# Shaping a nanobody against a Pantoea peptidase

A tryptophan stood out at the site we will look at today. It sat in a strand of our target, a peptidase from Pantoea, near loops rich in proline, leucine and charged residues. The binder was a nanobody of 113 residues.

The target, possibly one domain of the enzyme: MLSASDYPDIGIVKGSLLTVDRSLPPQHGNIIITSVNDELVLRRLLLIPSPALQELSGNGELVPLMADFDLSVWGVVSYALTDLARLGFNHTPQE

The starting nanobody: DVQLQASGGGSVQAGGSLRLSCVASQNVSWFSSVGWYRQVPGSQRERVALIIGDYIHYAGSVEGRFTISRDNAKNSIYLQMNNLKPEDSAVYYCRASKSDSYWGQGTQVTVSS

Here is the predicted structure of the unmutated complex.
Amino acid sequence: MLSASDYPDIGIVKGSLLTVDRSLPPQHGNIIITSVNDELVLRRLLLIPSPALQELSGNGELVPLMADFDLSVWGVVSYALTDLARLGFNHTPQE
Amino acid sequence: DVQLQASGGGSVQAGGSLRLSCVASQNVSWFSSVGWYRQVPGSQRERVALIIGDYIHYAGSVEGRFTISRDNAKNSIYLQMNNLKPEDSAVYYCRASKSDSYWGQGTQVTVSS
């Protein structure tokens, strides 16, 4: 999936290609795709000292997972690729 | 079409123990999170214990008394409940999630003083 926003603290820029691994067990500090208000969003998963989602922009606001909140982890973001030459990710290398 | 079957509830005296079991119809290792929740009539459902990856979280009211575990070979999630108190009386639900959440039907735990 392509990033719609800049996340400079983790080295992601708008248009970066994000790879998502839906089989990877989520761990503390991972960037995950989760559902918030029925929308899929990117968040940092924090588990220590207690479960929270951290926003990736601005001041990194922490949203604690309330006792009645259902955490869903659609997948873990594994890699980010940035197209520095502006070739597009569908670019076919010339032989 | 994930199905979760919870069992192991019952009535016990305060200080007693129960073990809840939840069997999934699919591989438990596929889910990003699994857990146990409880609900008393007229109150919101509350998270009791949660496994996310290798991390385990407990509600403060049950920490040190309850132990959640997962057995991937048996597609099962367990909650060992020790030193039970009357305030632990509730319907207990197992939950497993990936993008969607799947819930067991609940099992009643009643602790008498």
């Amino acid at each position: 999936m392509l990033s719609a926003s800049d996340y400079p603290d983790i080295g992601i820029v708008k248009g970066s290609l994000l790879t998502v691994d839906r089989s990877l067990p989520p761990q503390h500090g991972n960037i995950i795709i989760t559902s918030v208000n029925d929308e899929l969003v990117l968040r940092r998963l924090l588990l220590i000292p207690s479960p929270a989602l951290q926003e990736l922009s601005g001041n990194g606001e922490l949203v604690p997972l309330m006792a009645d909140f259902d955490l869903s982890v659609w997948g873990v973001v594994s890699y980010a690729l940035t197209d520095l030459a502006r070739l597009g990710f569908n670019h076919t290398p010339q032989e | 079409d994930v199905q979760l079957q919870a069992s192991g509830g019952g009535s016990v005296q305060a200080g007693g123990s129960l073990r809840l079991s939840c069997v999934a119809s699919q591989n438990v290792s596929w889910f990003s999170s699994v857990g146990w929740y409880r609900q008393v009539p007229g109150s919101q459902r509350e998270r009791v214990a949660l496994i996310i990856g290798d991390y385990i979280h407990y509600a403060g009211s049950v920490e040190g008394r309850f132990t959640i575990s997962r057995d991937n070979a048996k597609n099962s999630i367990y909650l060992q409940m020790n030193n039970l108190k009357p305030e632990d009386s509730a319907v207990y639900y197992c939950r497993a999630s990936k993008s969607d959440s799947y819930w067991g039907q609940g099992t009643q735990v009643t602790v008498s003083s």

Both chains were numbered sequentially, without an antibody numbering scheme. Structures and binding changes alike came from a model that predicted and scored the interface, with nothing measured at the bench. In each round, a script made replacements in the best design so far, the incumbent, and the variant was compared with it.

## Round 1: S32R

We begin in the binder's CDR1 with S32R, which was predicted to destabilize the complex. The serine had rested against target P26 and V73 and hydrogen-bonded to the V73 backbone. With arginine, the model found no reliable placement for the nanobody. A long, charged side chain probably suited that nonpolar patch poorly, and the starting design remained the incumbent.

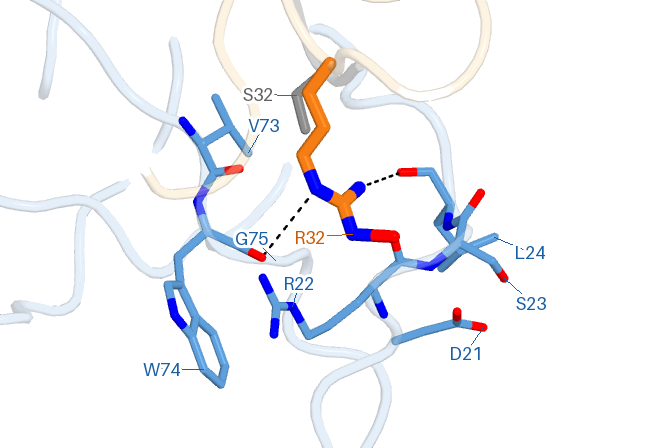
S32R near target R22, L24, V73 and W74, with the old side chain in gray, the new one in orange and target residues in blue. Only one of the repeated predictions is pictured each time, with dashes for its possible hydrogen bonds; the description keeps to bonds found in a majority of the models.

## Round 2: S33A/G53R

The pair S33A/G53R was inferior by the score and was dropped. Binder S33 in CDR1 had only grazed target L71, as G53 in CDR2 had grazed target P25 and P26. The variant's binding mode was uncertain. Arginine may have been too bulky where glycine had sat, although the loss of the serine hydroxyl could also have mattered.

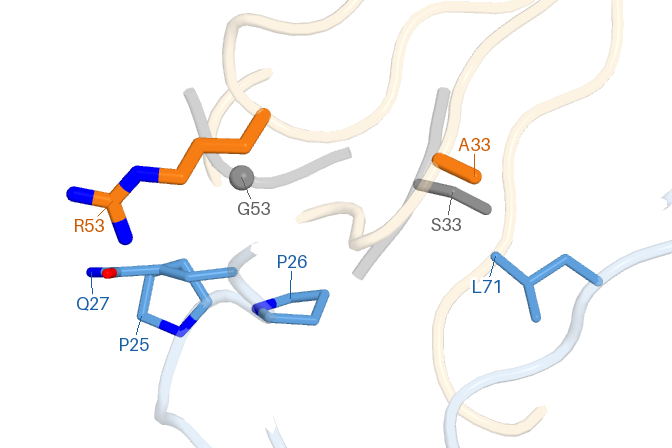
S33A/G53R with target P25, P26, Q27 and L71.

## Round 3: S101A

In CDR3, S101A was predicted to be neutral. The serine had brushed target D70, while the alanine made no consistent contact. Elsewhere, binder framework residue R47 lost a backbone hydrogen bond to target A67. Neither contact seemed essential in this design, but with nothing gained the serine stayed.

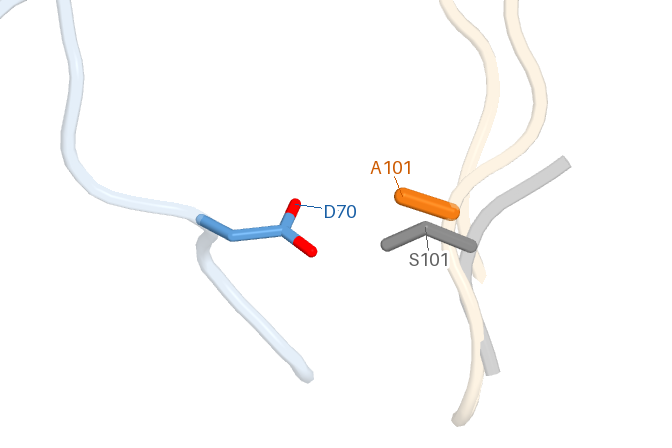
S101A beside target D70.

## Round 4: G53L/S97K

Next came G53L/S97K, predicted to be deleterious. Leucine added bulk beside target P25 and P26, and lysine displaced a CDR3 serine that had hydrogen-bonded to the backbone of target L71. No dependable complex emerged, so the contacts could not tell us which replacement was responsible. Neither was kept from this round.

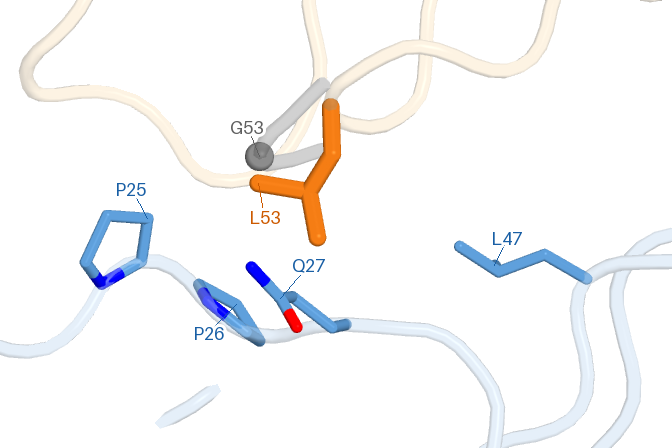
G53L near target P25, P26, Q27 and L47.

## Round 5: S32L/L50S

By the score, S32L/L50S was inferior to the incumbent. Leucine at binder position 32 removed the hydroxyl beside target V73, and serine shortened a CDR2 leucine that had lain just within reach of target P51. The model could not dock this variant with confidence. Either a poor fit at 32 or weaker packing around 50 was plausible, and the pair was set aside.

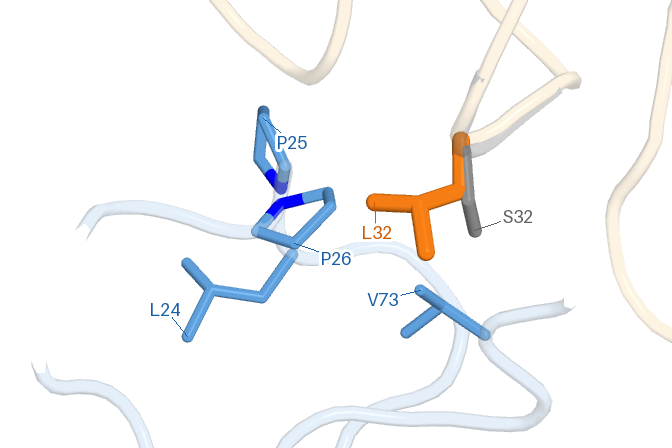
S32L near target L24, P25, P26 and V73, with the variant laid onto the earlier design's pose.

## Round 6: S32L/S99Y

The combination S32L/S99Y was predicted to destabilize the complex. Binder S99 in CDR3 had leaned on the target's tryptophan, W74. A tyrosine might in principle have stacked there, but no trustworthy structure was obtained. Two unfavorable variants now shared S32L, which cast suspicion on the leucine without isolating it. The incumbent stood.

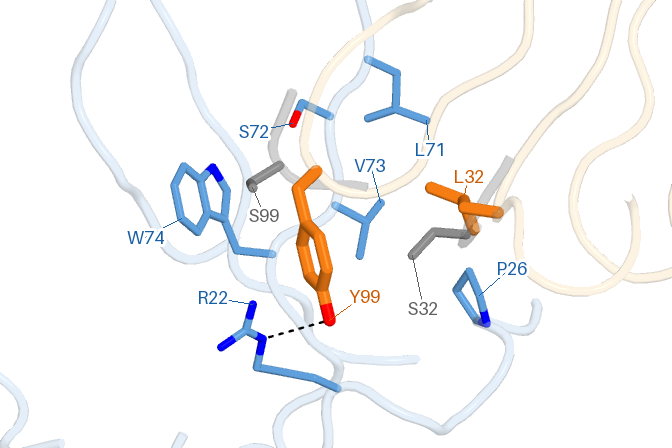
S32L/S99Y with target R22, P26, V73 and W74.

## Round 7: Y55W/S99Q

The model predicted Y55W/S99Q to be beneficial. In CDR2, binder Y55 had packed against target L47 and I48 and hydrogen-bonded to the L47 backbone. Tryptophan kept both L47 interactions and exchanged I48 for P51, a proline whose ring suits an aromatic face. Glutamine at 99 stayed against target W74, while adding a hydrogen bond to R22 and a backbone hydrogen bond with S72.

Nearby, binder D54 and S101 gained hydrogen bonds to target Q27 and D70, respectively, while binder R47, H57 and R95 each lost a contact. The broader ring and the longer, neutral amide could both have helped. Both were carried into the new incumbent.

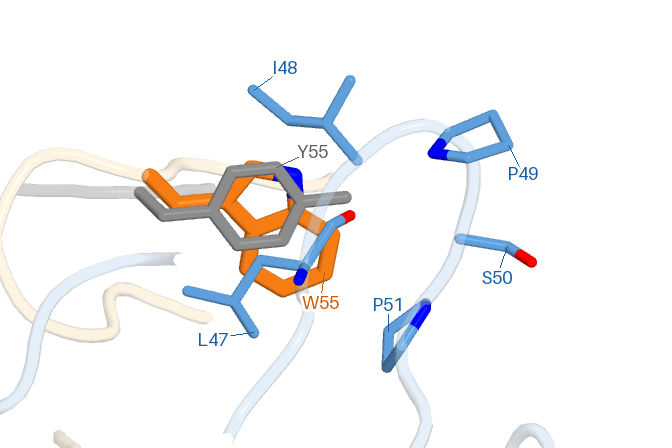
Y55W along target L47, I48, P49, S50 and P51.

## Round 8: S29K/I52F

With S29K/I52F, the prediction was strongly deleterious. Binder S29 in CDR1 had been at the fringe, near target S23, whereas I52 in CDR2 had nestled among target P26, L47 and F69. The variant had no well-defined position on the target. A rigid phenyl ring may have crowded that hydrophobic cluster, though the lysine could not be cleared. Both were discarded.

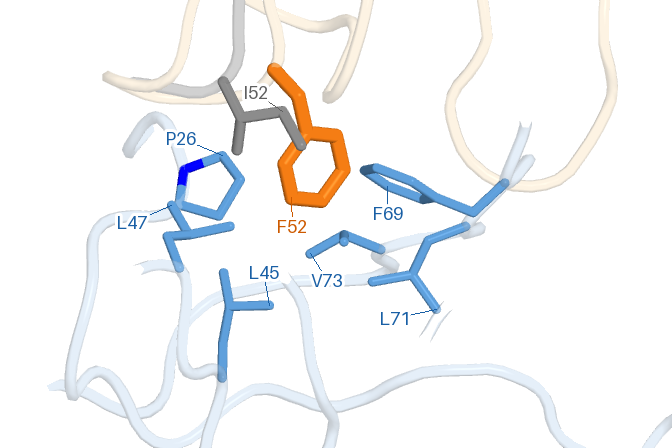
I52F among target P26, L45, L47, F69, L71 and V73.

## Round 9: S32V/I52M

The variant S32V/I52M was inferior by the score. Valine still touched target P26 and V73 but could not make the serine's hydrogen bond. Methionine kept target L47 and traded P26 and F69 for P51.

The nanobody also shifted. Binder W55 left target L47 and picked up S50, D54 lost its bond to target Q27, and K98 gained contacts with target L24 and P26. The new contacts apparently failed to repay the losses, and the incumbent was retained.

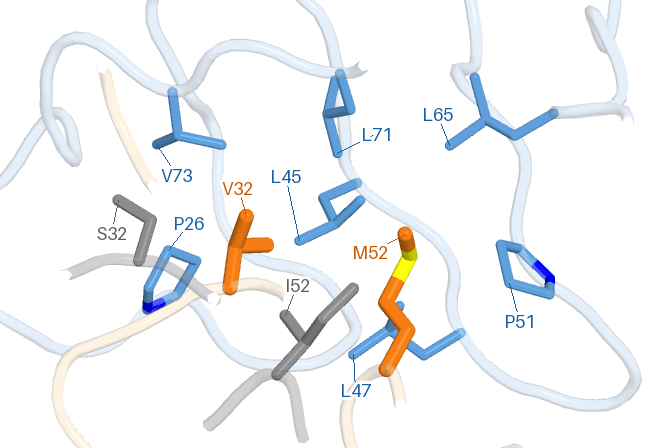
S32V/I52M with target P26, L47, P51 and V73.

## Round 10: W30P/G53N

A large destabilization was predicted for W30P/G53N. Binder W30 in CDR1 had made only glancing contact with target R22, but G53 had by now formed a backbone-to-backbone hydrogen bond with target P26. The model could not settle on a complex. Proline may have distorted CDR1, or asparagine may have hindered the close approach that glycine allowed. The pair went no further.

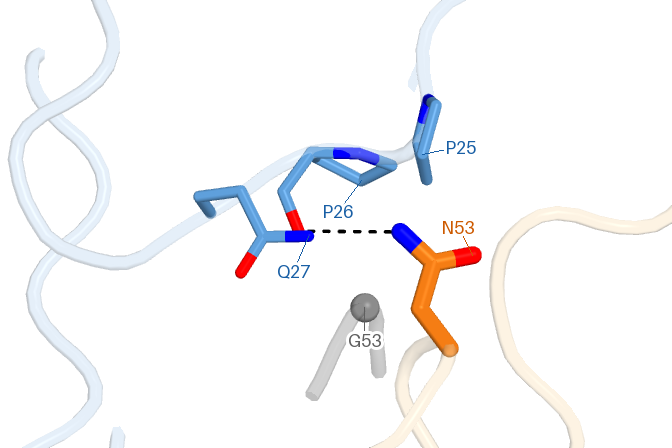
G53N beside target P25, P26 and Q27.

## Round 11: S97Y/K98Q

Back in CDR3, S97Y/K98Q was far inferior by the score and was rejected. Binder S97 had scarcely reached target L71, while K98 had hydrogen-bonded to the backbones of target R22 and V73. The bond to V73 used the binder's own main chain, so glutamine could in principle have kept it. With no credible pose for the variant, the contacts left the size of the drop unexplained.

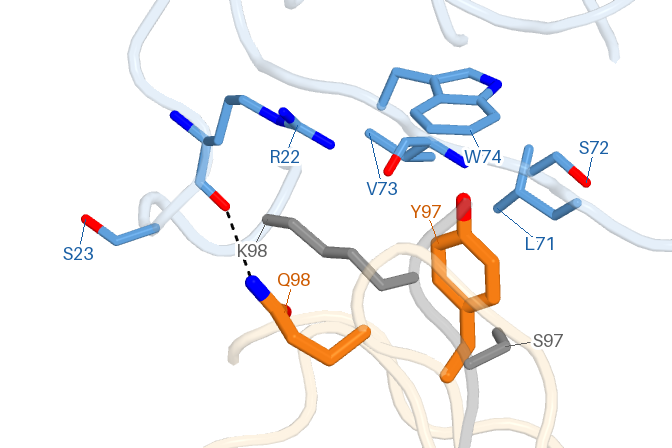
S97Y/K98Q with target R22, L71, S72, V73 and W74.

## Round 12: S32I/S97K

Together, S32I/S97K were predicted to stabilize the complex. Isoleucine gave up the serine's hydrogen bond but extended the packing from target P26 and V73 to L45 and L71. Lysine turned a marginal position into one that lay along target D70 and S72 and formed a salt bridge with D70.

The pose moved, bringing binder I52, W55 and H57 against target P51, S50 and A67, respectively. Binder I52 lost its packing on target L47, and the hydrogen bonds from D54 and W55 disappeared.

Notice that S97K had also appeared in round 4, so G53L or the earlier background may have been the trouble there. Here, nonpolar packing and charge pairing both offered an explanation, and neither replacement could claim sole credit. Both joined the incumbent.

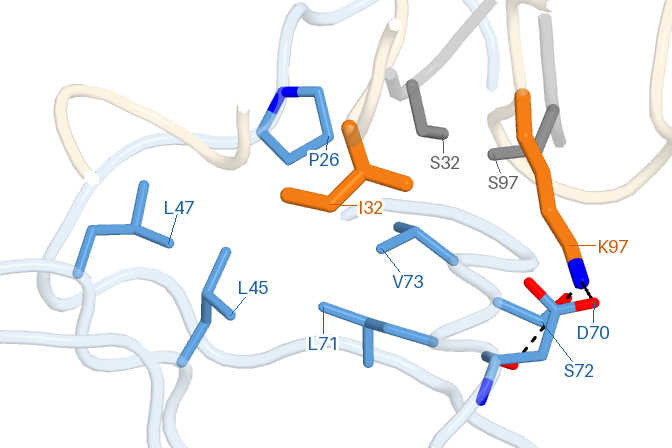
S32I/S97K with target P26, L45, D70, L71, S72 and V73.

## Round 13: K97R

On its own, K97R was predicted to be neutral. Arginine preserved the salt bridge and packing, and added a hydrogen bond to the backbone of target D70 and contact with L71. Meanwhile, binder Q99 lost its bonds to target R22 and S72. The gains and losses may have canceled, with either positive side chain able to serve D70. Lysine stayed.

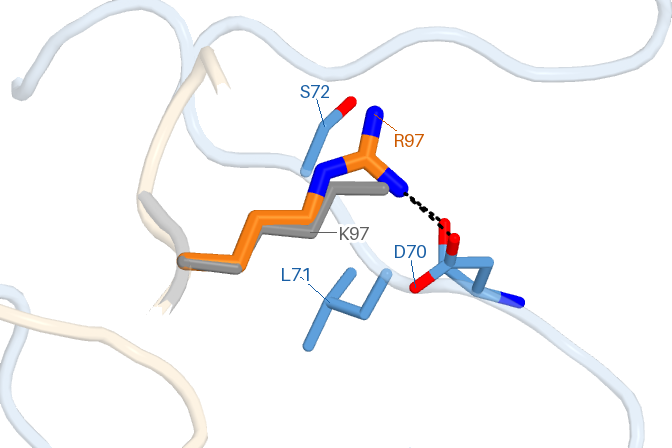
K97R beside target D70, L71 and S72.

## Round 14: W55F

The single replacement W55F was predicted to be strongly deleterious. The binder's tryptophan had covered target S50 and P51, and with phenylalanine the model lost confidence in the placement. An aromatic ring alone was evidently insufficient. The indole's larger surface or its polar character may have mattered, and tryptophan was retained.

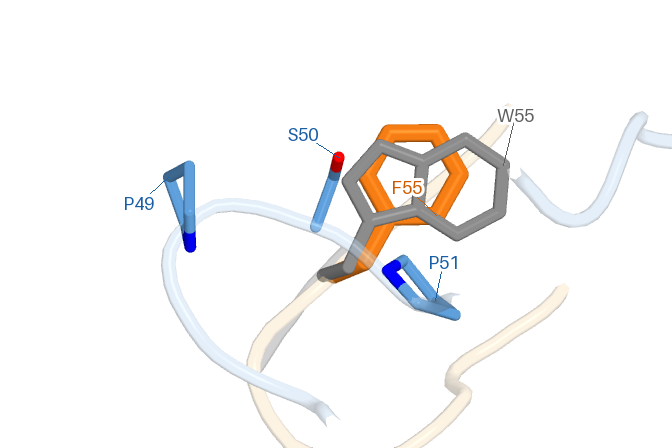
W55F near target P49, S50 and P51, with the variant laid onto the earlier design's pose.

## Round 15: H57Y/Q99R

By the score, H57Y/Q99R fell far below the incumbent and was not kept. Histidine in CDR2 had packed against target A67, which tyrosine only skimmed. Arginine at 99 preserved the backbone bonds with target S72 and V73 and the packing on W74. However, glutamine's hydrogen bond to target R22 gave way to two positive charges close together. Repulsion was a likely contributor, perhaps compounded by the looser contact at 57.

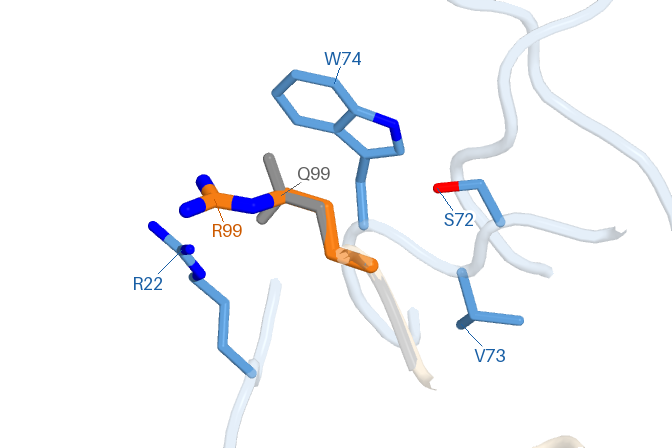
Q99R with target R22, S72, V73 and W74.

## Round 16: W55Y/Q99R

The pairing W55Y/Q99R was predicted to destabilize the complex. Tyrosine still packed against target S50 and P51, though with a smaller ring, and arginine again put positive charge beside target R22. The recurring charge conflict supported the repulsion argument, but Q99R was never tested alone. The incumbent held.

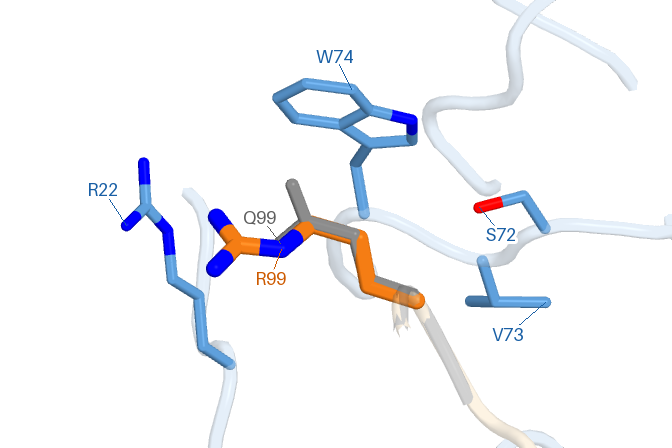
Q99R with target R22, S72, V73 and W74.

## Round 17: K98Y

In CDR3, K98Y was superior by the score. Tyrosine preserved the lysine's packing on target P26 and V73, its hydrogen bond to the L24 backbone and its main-chain pairing with V73. It lost the bond to the backbone of target R22 but now packed against R22 and G75.

The ring probably filled this space more fully while still offering a polar tip, and removing a positive charge near R22 may also have helped. This gain belonged to one replacement, which was carried forward.

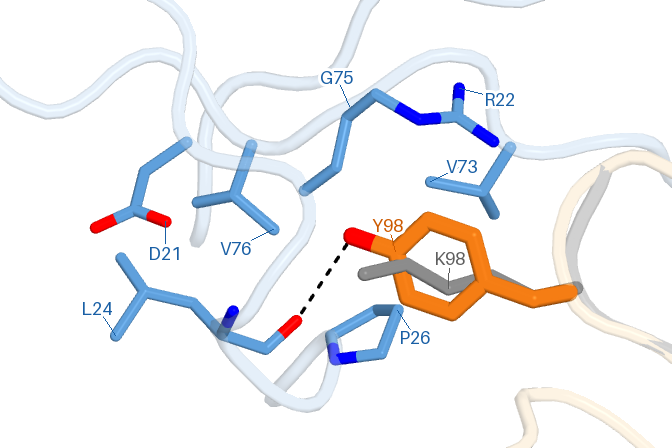
K98Y among target R22, L24, P26, V73 and G75.

## The resulting design

The best design overall carried S32I/Y55W/S97K/K98Y/S99Q. It was far superior to the start by the score, and its interface was predicted with confidence.

Its sequence: DVQLQASGGGSVQAGGSLRLSCVASQNVSWFISVGWYRQVPGSQRERVALIIGDWIHYAGSVEGRFTISRDNAKNSIYLQMNNLKPEDSAVYYCRAKYQDSYWGQGTQVTVSS

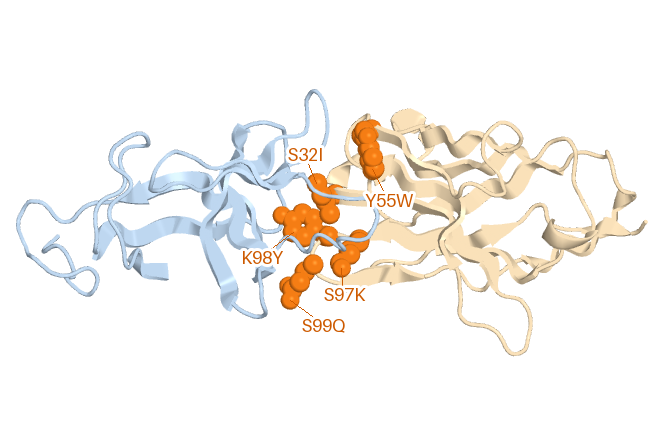
The whole final complex, with the target in pale blue, the binder in pale orange and side chains that differ from the start as orange spheres.

## What this target wanted from a binder

The predictions favored a CDR3 matched to the target's stretch from D70 to G75. Binder R95 and K97 supplied positive charge for D70, and arginine served about equally well at 97. Beside target R22, neutral side chains able to hydrogen-bond were preferred: tyrosine at 98 and glutamine at 99, the latter resting on W74. Both also paired with the V73 backbone.

In CDR1, the favored design placed isoleucine at 32 against target P26, L71 and V73, while W30 bonded to the R22 backbone. In CDR2, the predictions favored tryptophan at 55 over target S50, P51 and A67. Binder I52 supported it at P51, as did H57 and framework R47 at A67.

The clearest things to avoid were arginine at 32 and phenylalanine at 55, each predicted to be deleterious alone. The paired replacements argued, less directly, against positive charge at 99, leucine at 32, and exchanging I52 or G53. All of these remained computed preferences, and whether any design really bound was unknown.